# Mutating a minibinder against a DUF4252 protein

The target is a DUF4252 domain-containing protein from Bacteroidaceae.

Target sequence: MKRMYILGALLWLCSFVTYAQENLFDRFSEMEGVTSVYVSKAMFSMMSDIKVDGLQLEGIGQKLESLQVLNSEKASVIQKLREAVTGFTPKHGYESLVRVRDDGEKVDILLKKHSNSINEFVVLADEPKEFTLIVITGRMSLQDIQDIIGEKKHK

Starting binder sequence: MRRRRRRRRRRLSRFRRILKIIAFILIIIIAIFKANGTGNDRIQRRLARIFRRIADRFEDDEIFEIADEFFERFFGN

Computed backbone of the complex, before any changes:
Amino acid sequence: MKRMYILGALLWLCSFVTYAQENLFDRFSEMEGVTSVYVSKAMFSMMSDIKVDGLQLEGIGQKLESLQVLNSEKASVIQKLREAVTGFTPKHGYESLVRVRDDGEKVDILLKKHSNSINEFVVLADEPKEFTLIVITGRMSLQDIQDIIGEKKHK
Amino acid sequence: MRRRRRRRRRRLSRFRRILKIIAFILIIIIAIFKANGTGNDRIQRRLARIFRRIADRFEDDEIFEIADEFFERFFGN
Repeated sequence: MKRMYILGALLWLCSFVTYAQENLFDRFSEMEGVTSVYVSKAMFSMMSDIKVDGLQLEGIGQKLESLQVLNSEKASVIQKLREAVTGFTPKHGYESLVRVRDDGEKVDILLKKHSNSINEFVVLADEPKEFTLIVITGRMSLQDIQDIIGEKKHK
Repeated sequence: MRRRRRRRRRRLSRFRRILKIIAFILIIIIAIFKANGTGNDRIQRRLARIFRRIADRFEDDEIFEIADEFFERFFGN
């Protein structure tokens, strides 16, 4: 009797927290006119055993948490996405690495760091007929980046 | 003899750091799609356009060569 009340209360609290913190991908991933891709932490954990042609990905899967992609070519959805992606600012800890503005096209690459770790990479591509948002989350170091890119450290 | 048009506004070490971060993002995205077997041609073509646009912005063959090599190798663009 009392144990069931404790378990029920914990489940109720978890639901309450989840309800209060809905994100962009939960809002848009099921929407008509949206193409979405989600790769979970569990999938990244399995990547530690996966080699992709010419790439050494051992260990990096332990440092990745999620990949989320939202893409739309539907004008009404694009407008909603534009209004929803206002949180990628310096106030929220995002640093712009790349900013492209050309003929009505906008491409931004941003990162968010915590201490000596890169927690997010964001690619935001906004054009009149297509909108793409890519978010990679994790705990990456500059050394992790160099290990992937500079793996050709041979004589 | 510096070529004024190609290198005047850039510091080599800062430029190479940004390039490595861009290449890292590209490699992770490609690896994830290849590992998951996702054959979403729309997303793949969109990625190619996005990174080609980035390479054009820098007016630098180095970024373009890295992006083009990886996209041709993995997406057959």

All structures and binding effects here are computed estimates that would need experiments to confirm them.

## 1. K20R, F24L, I28E and N36D

The K20R/F24L/I28E/N36D form of the binder was predicted to grip the target less tightly than the starting design, which remained the running best. It could not be placed reliably on the target, leaving only the old contacts as evidence. In the binder's first helix, I28 had rested against the target's I60 and L64, and F24 against a hydrophobic patch including F121 and I145. Putting a charged glutamate among such side chains was a plausible cost, though no mutation was isolated.

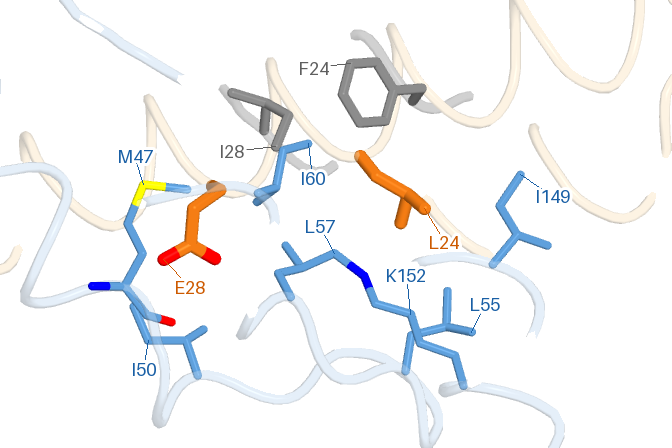
F24L and I28E with target residues including L57, I60 and I149, with old side chains in gray, new ones in orange and the target's in blue. Throughout, dashed lines are the polar contacts of just the one model drawn; a bond that most other predictions lack is treated as absent in the text.

## 2. I25Y, I28W, R42L and R57M

For I25Y, I28W, R42L and R57M together, the prediction was a setback, and no dependable binding pose emerged. The first two put bulky aromatic rings where isoleucines had met the target's F121, I60 and L64, which may have crowded the interface. In the second helix, R42L removed a side chain that had hydrogen-bonded to the target's T35.

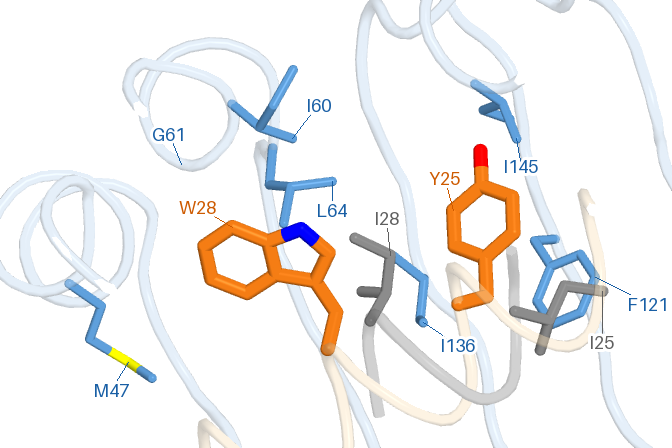
I28W and I25Y with target residues including I60, L64 and F121.

## 3. I18N and N40H

I18N and N40H were evaluated together, and the computed effect on binding was favorable. In the first helix, I18 had only grazed the target's L97 and V98, whereas asparagine settled against L97. In the binder's loop, N40 had brushed the target's T35, while the larger histidine lay against V37. Binder R17 also formed a salt bridge with the target's E95, although it came near the like-charged K113. Either mutation could have helped, and both were carried forward in the new running best.

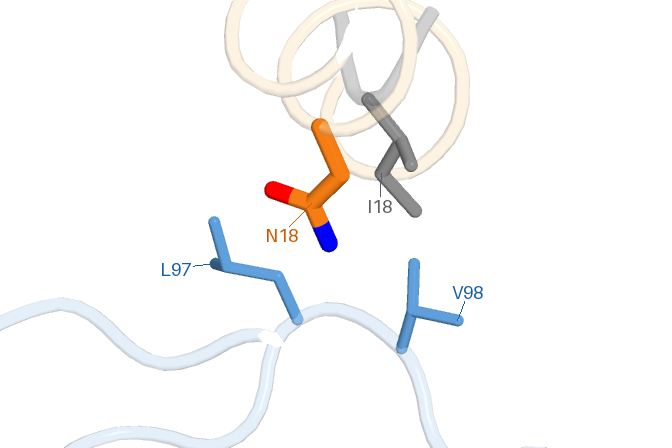
I18N with the target's L97 and V98.

## 4. I43D

The I43D form was expected to hold the target less tightly, and its position on the target was uncertain. I43, in the binder's second helix, had lain against T35 and V69 on the target's strands. Aspartate is shorter and charged, so it probably gave up nonpolar contact while resisting removal from water. As a lone mutation, it offered direct evidence that this position mattered.

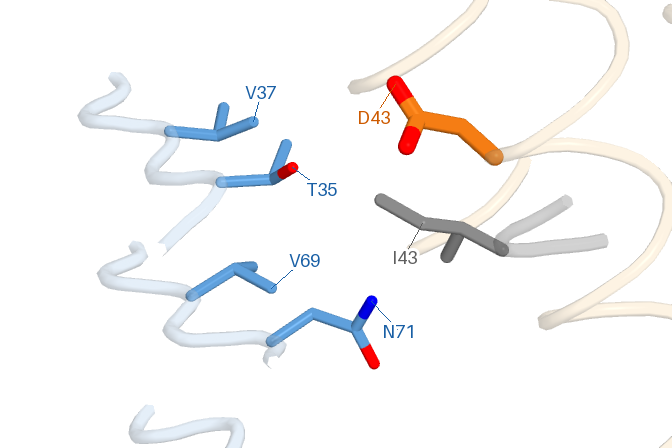
I43D with the target's T35, V37, V69 and N71.

## 5. N18V, I27V, I29R and H40V

The predicted result for N18V, I27V, I29R and H40V was a setback, with no trustworthy pose. I29 had nestled against the target's I134 and I136, an unlikely home for a long, charged arginine. However, this design also shortened the side chain touching the target's L55 and replaced both recently adopted residues, so the cause remained open.

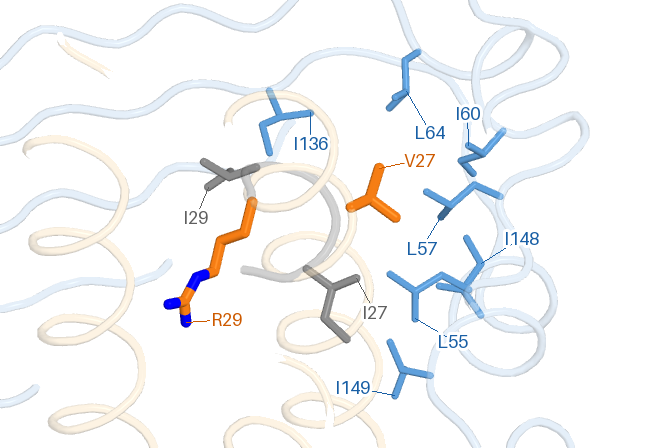
I27V and I29R, laid onto the earlier design's pose, with target residues including L55, L64 and I136.

## 6. F24G

The modelled effect of F24G on binding was favorable, and it became the running best. The phenylalanine had touched the target's I60, F121, M140, I145, I148 and I149, while glycine merely skimmed I145 and I148. Its neighbors gained contacts: binder K20 and I21 reached the target's Q146, and I28 reached I148. Binder R17 lost its salt bridge, and N18 left the target's L97.

Removing the ring may have let the first helix settle against the target's last helix. A side chain can touch many residues and still hinder the overall fit.

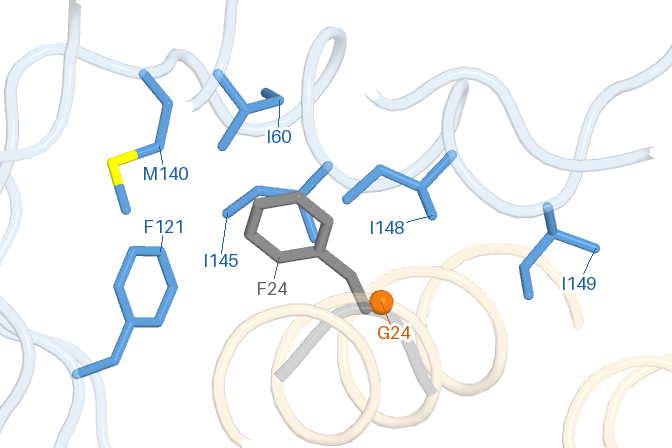
F24G with the target's I60, F121, M140, I145, I148 and I149.

## 7. I22G

The I22G form was predicted to grip the target more tightly and took over as the running best. I22 had pressed against the target's L97, V98 and I109, a patch that glycine scarcely reached. Instead, binder L26, one helical turn along, met the target's I109 and V123, and N18 returned to L97, although binder F58 lost V98. Glycine usually destabilizes a helix, so the gain perhaps came from making room for neighboring side chains.

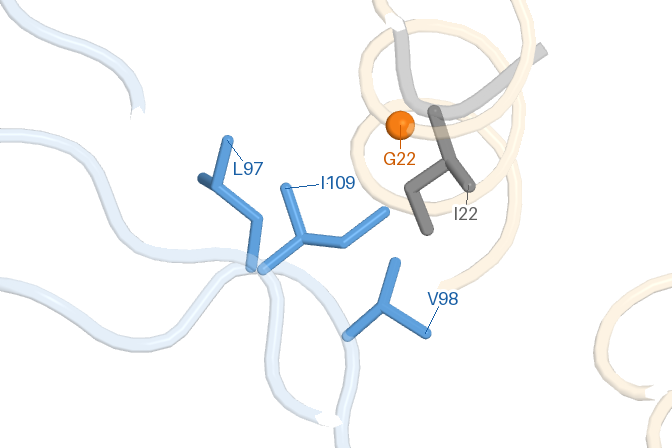
I22G with the target's L97, V98 and I109.

## 8. L19A

L19A amounted to a neutral change in predicted binding, and the running best kept its leucine. Both side chains made only glancing contact with the target's V98, so there was apparently little to lose at this edge of the interface. Binder F58 regained V98 without an evident benefit.

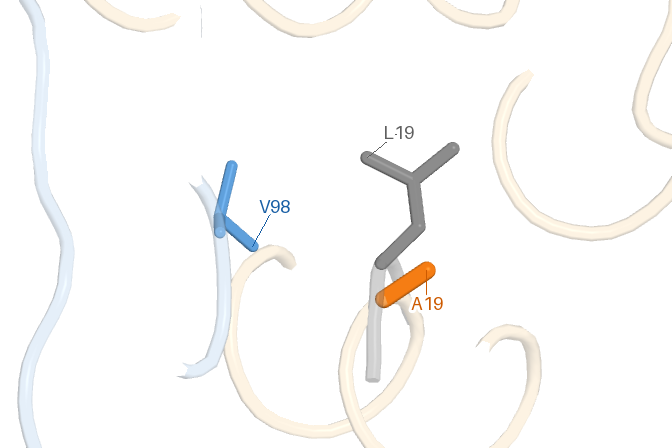
L19A with the target's V98.

## 9. I21K, I25F, I32Y and R53V

I21K, I25F, I32Y and R53V were assessed together, and the predicted effect was strongly unfavorable. Lysine at 21 lost the target's hydrophobic L142 and I145, and phenylalanine at 25 traded I145 for I136. Tyrosine at 32 kept the target's F44 but left L64 and L67 for V39 and M47. Valine at 53 could not preserve the salt bridge to the target's E105. Disturbed nonpolar packing and lost charge pairing could both have contributed.

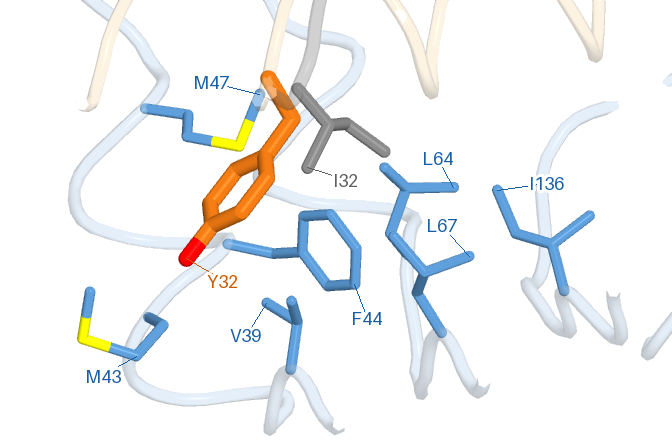
I32Y with target residues including F44, M47, L64 and L67.

## 10. I27L and R73E

The I27L/R73E form was expected to grip the target about as tightly as the running best, and was not adopted. Leucine at 27 kept the target's L55 but lost I149. In the third helix, glutamate at 73 gave up a hydrogen bond to the backbone of the target's D53 and sat near that residue's negative charge. These peripheral contacts seemed forgiving, although the mutations might have offset each other.

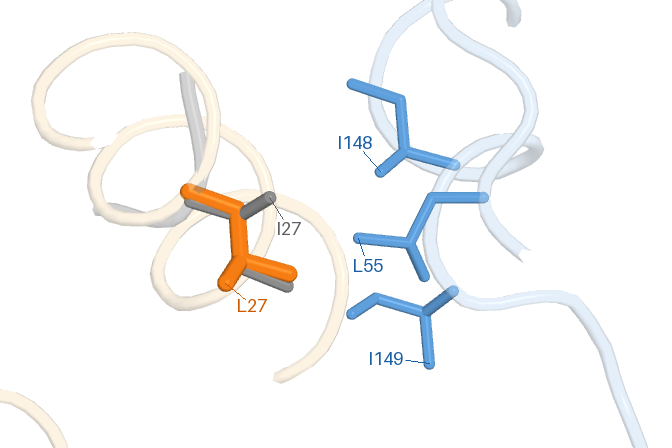
I27L with the target's L55, I148 and I149.

## 11. R17H, I28E, R57S and F74L

The prediction for R17H, I28E, R57S and F74L was a large setback. Glutamate at 28 lost the target's L64 and remained against I60 and I148, leaving a charge in nonpolar surroundings. Leucine at 74 no longer reached the target's V52, while histidine at 17 hydrogen-bonded to Q146 and serine at 57 kept V100. I28E was the likeliest culprit on chemical grounds, but as in design 1, it did not come alone.

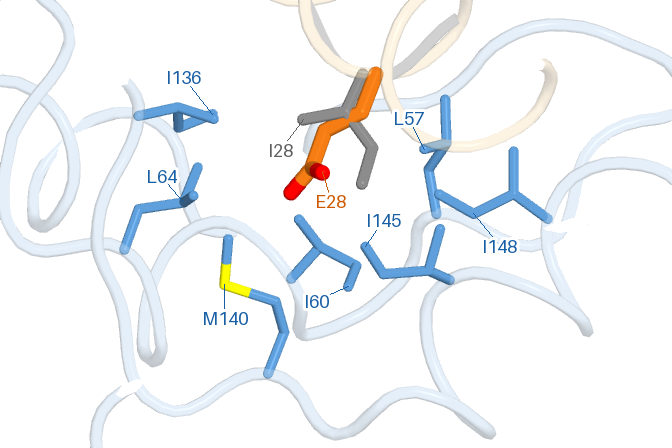
I28E with target residues including I60, L64 and I148.

## 12. R17E, I29T, K34Y and R57E

The computed effect of R17E, I29T, K34Y and R57E on binding was unfavorable. The smaller, more polar threonine at 29 kept the target's L67 and I134 but lost I136, and binder L26 came away from I109 and V123. Glutamate at 17 hardly reached the target's Q146, position 57 kept V100, and position 34 made no lasting contact in either form. Thinner packing against the target's strands was one reasonable explanation.

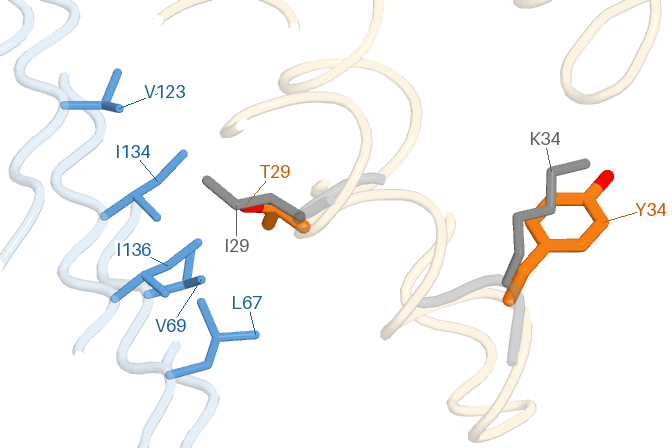
I29T and K34Y with target residues including L67, I134 and I136.

## 13. I43Y and R53Y

The I43Y/R53Y form was predicted to hold the target far less tightly. Both tyrosines found hydrogen bonds, position 43 to the backbone of the target's T35 and position 53 to D102. But the salt bridge from 53 to the target's E105 disappeared, as in design 9, and binder F33 and I54 lost the target's V37 and V107, respectively. The rings may have displaced their neighbors, at a cost the new hydrogen bonds did not repay.

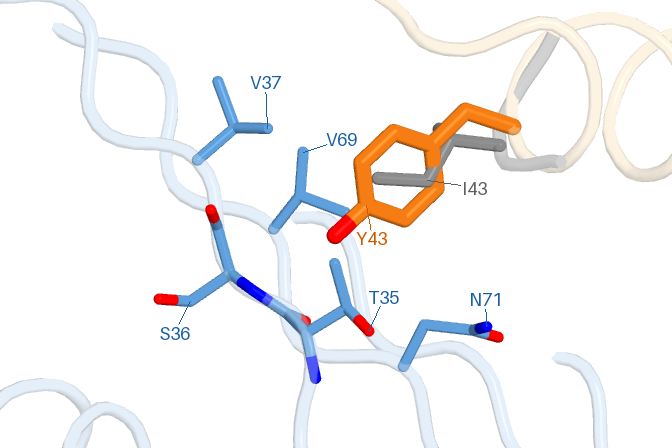
I43Y with target residues including T35, V37, V69 and N71.

## 14. A31M, I32L, I54L and E62K

A31M, I32L, I54L and E62K added up to a predicted setback. Methionine at 31 reached the target's I50 and L57, and leucine at 32 added M47 to its existing partners. Leucine at 54 kept the target's V98 but lost V107 and I109, while position 62 stayed off the interface. The loss at 54 may have mattered, but with gains elsewhere, the contacts did not clearly explain the result.

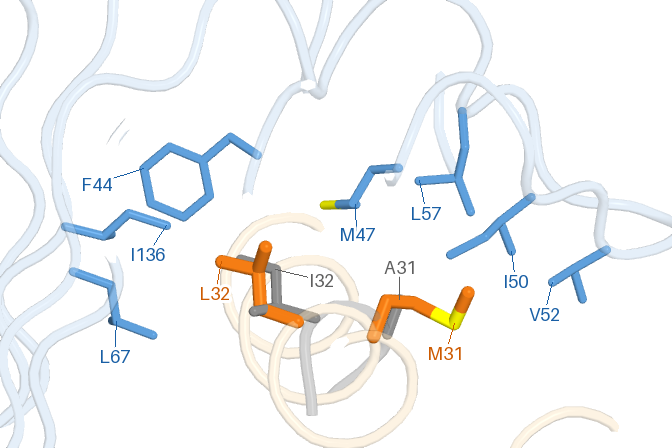
I32L and A31M with target residues including F44, M47, I50 and L57.

## 15. R8A, K20H, F33L and R73Q

R8A, K20H, F33L and R73Q were evaluated together, and the prediction was favorable, so all four entered the running best. Position 8 had no stable target contact. Histidine at 20 kept the target's Q146 and I149, and glutamine at 73 kept the backbone hydrogen bond to D53. Leucine at 33 retained the target's V37 but gave up L67 and V69.

Elsewhere, binder L47, F51 and I66 gained the target's I134, I149 and L55, respectively, while binder I27, I28 and I43 shed some contact. The helices may have seated better overall, but no single mutation could be credited.

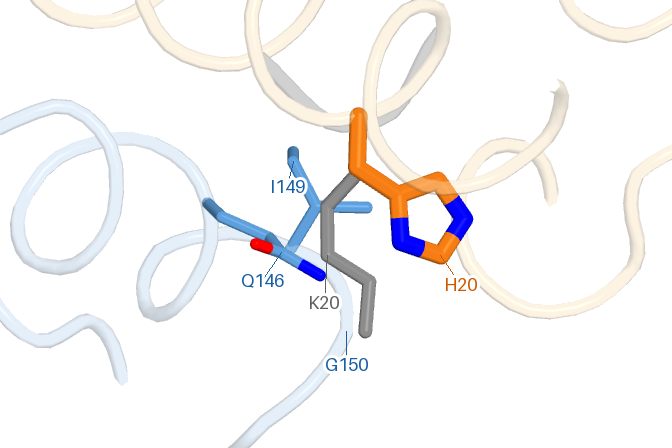
K20H with the target's Q146, I149 and G150.

## 16. H20N, I25L, I66Q and Q73L

The H20N/I25L/I66Q/Q73L form was expected to grip the target much less tightly. Asparagine at 20 lost the target's Q146, and leucine at 73 lost the hydrogen bond to D53. Glutamine at 66 gave up the target's L55 while hydrogen-bonding to the backbone of I149. Leucine at 25 added the target's I136, yet binder I21 and L26 lost L97 and I109, respectively. The penalty may have been spread over several positions.

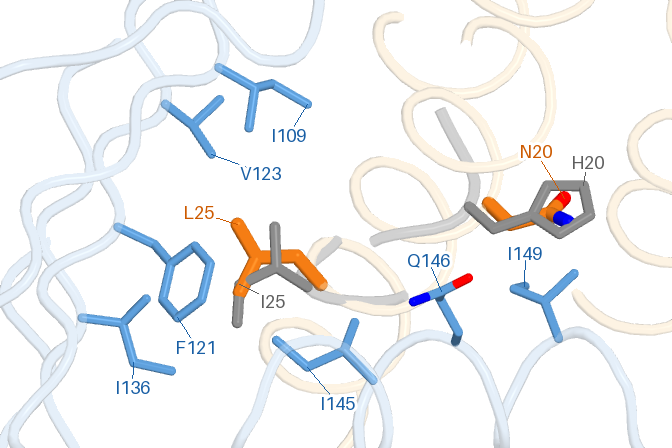
I25L and H20N with target residues including F121, I136, I145 and Q146.

## 17. I25V, L26F, R46A and Q73L

For I25V, L26F, R46A and Q73L, the modelled outcome was a large setback. Positions 25 and 26 kept their partners, while 73 again lost its hydrogen bond. In the second helix, R46 had formed salt bridges with the target's E105, E127 and E130, and hydrogen bonds with T132 and the backbone of A125 and E130. Alanine could make none of these. Losing that network was the most likely cause, although R46A was never tried alone.

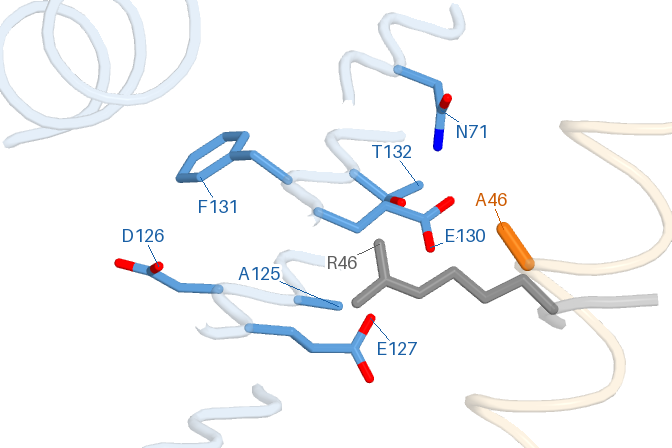
R46A with target residues including A125, E127, E130 and T132.

## The best design and what the target favors

Design 15 was the best overall, with a confidently modelled interface and far better predicted binding than the start. It carried R8A, I18N, K20H, I22G, F24G, F33L, N40H and R73Q.

Final binder sequence: MRRRRRRARRRLSRFRRNLHIGAGILIIIIAILKANGTGHDRIQRRLARIFRRIADRFEDDEIFEIADEFFEQFFGN

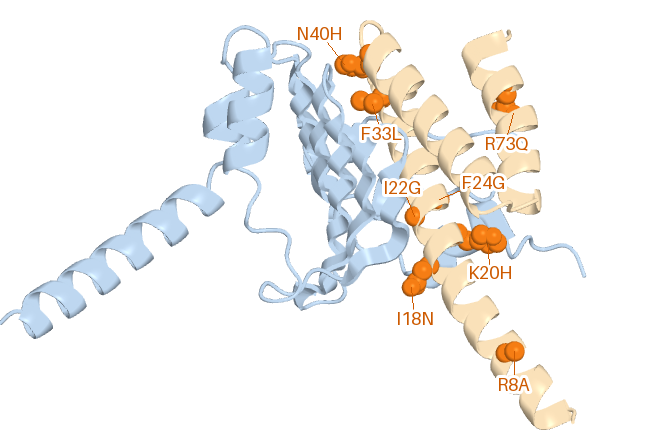
The final complex, with the target in pale blue, the binder in pale orange and side chains that differ from the start as orange spheres.

The predictions favored a first helix with isoleucines at 21, 25, 28, 29 and 32, facing a hydrophobic target surface that included F44, I60, L67, F121, I136 and I145. Every design that replaced one of them fared worse, though always with other mutations present. At binder positions 22 and 24, glycine was preferred to the original side chains, each on its own evidence, apparently because it let neighbors fit.

On the second helix, the predictions favored isoleucine at 43 against the target's V69, and arginines at 46 and 53 facing the acidic patch of E105, E127 and E130. The third helix added nonpolar contact from I66, F70 and F74 around the target's V52 and L55. Binder positions 19 and 27 looked more tolerant.

The predictions argued against charges on the hydrophobic face, aromatic rings at binder positions 25, 28, 32 and 43, and removal of the arginines serving the acidic patch. Extra contacts alone were no guarantee of better predicted binding.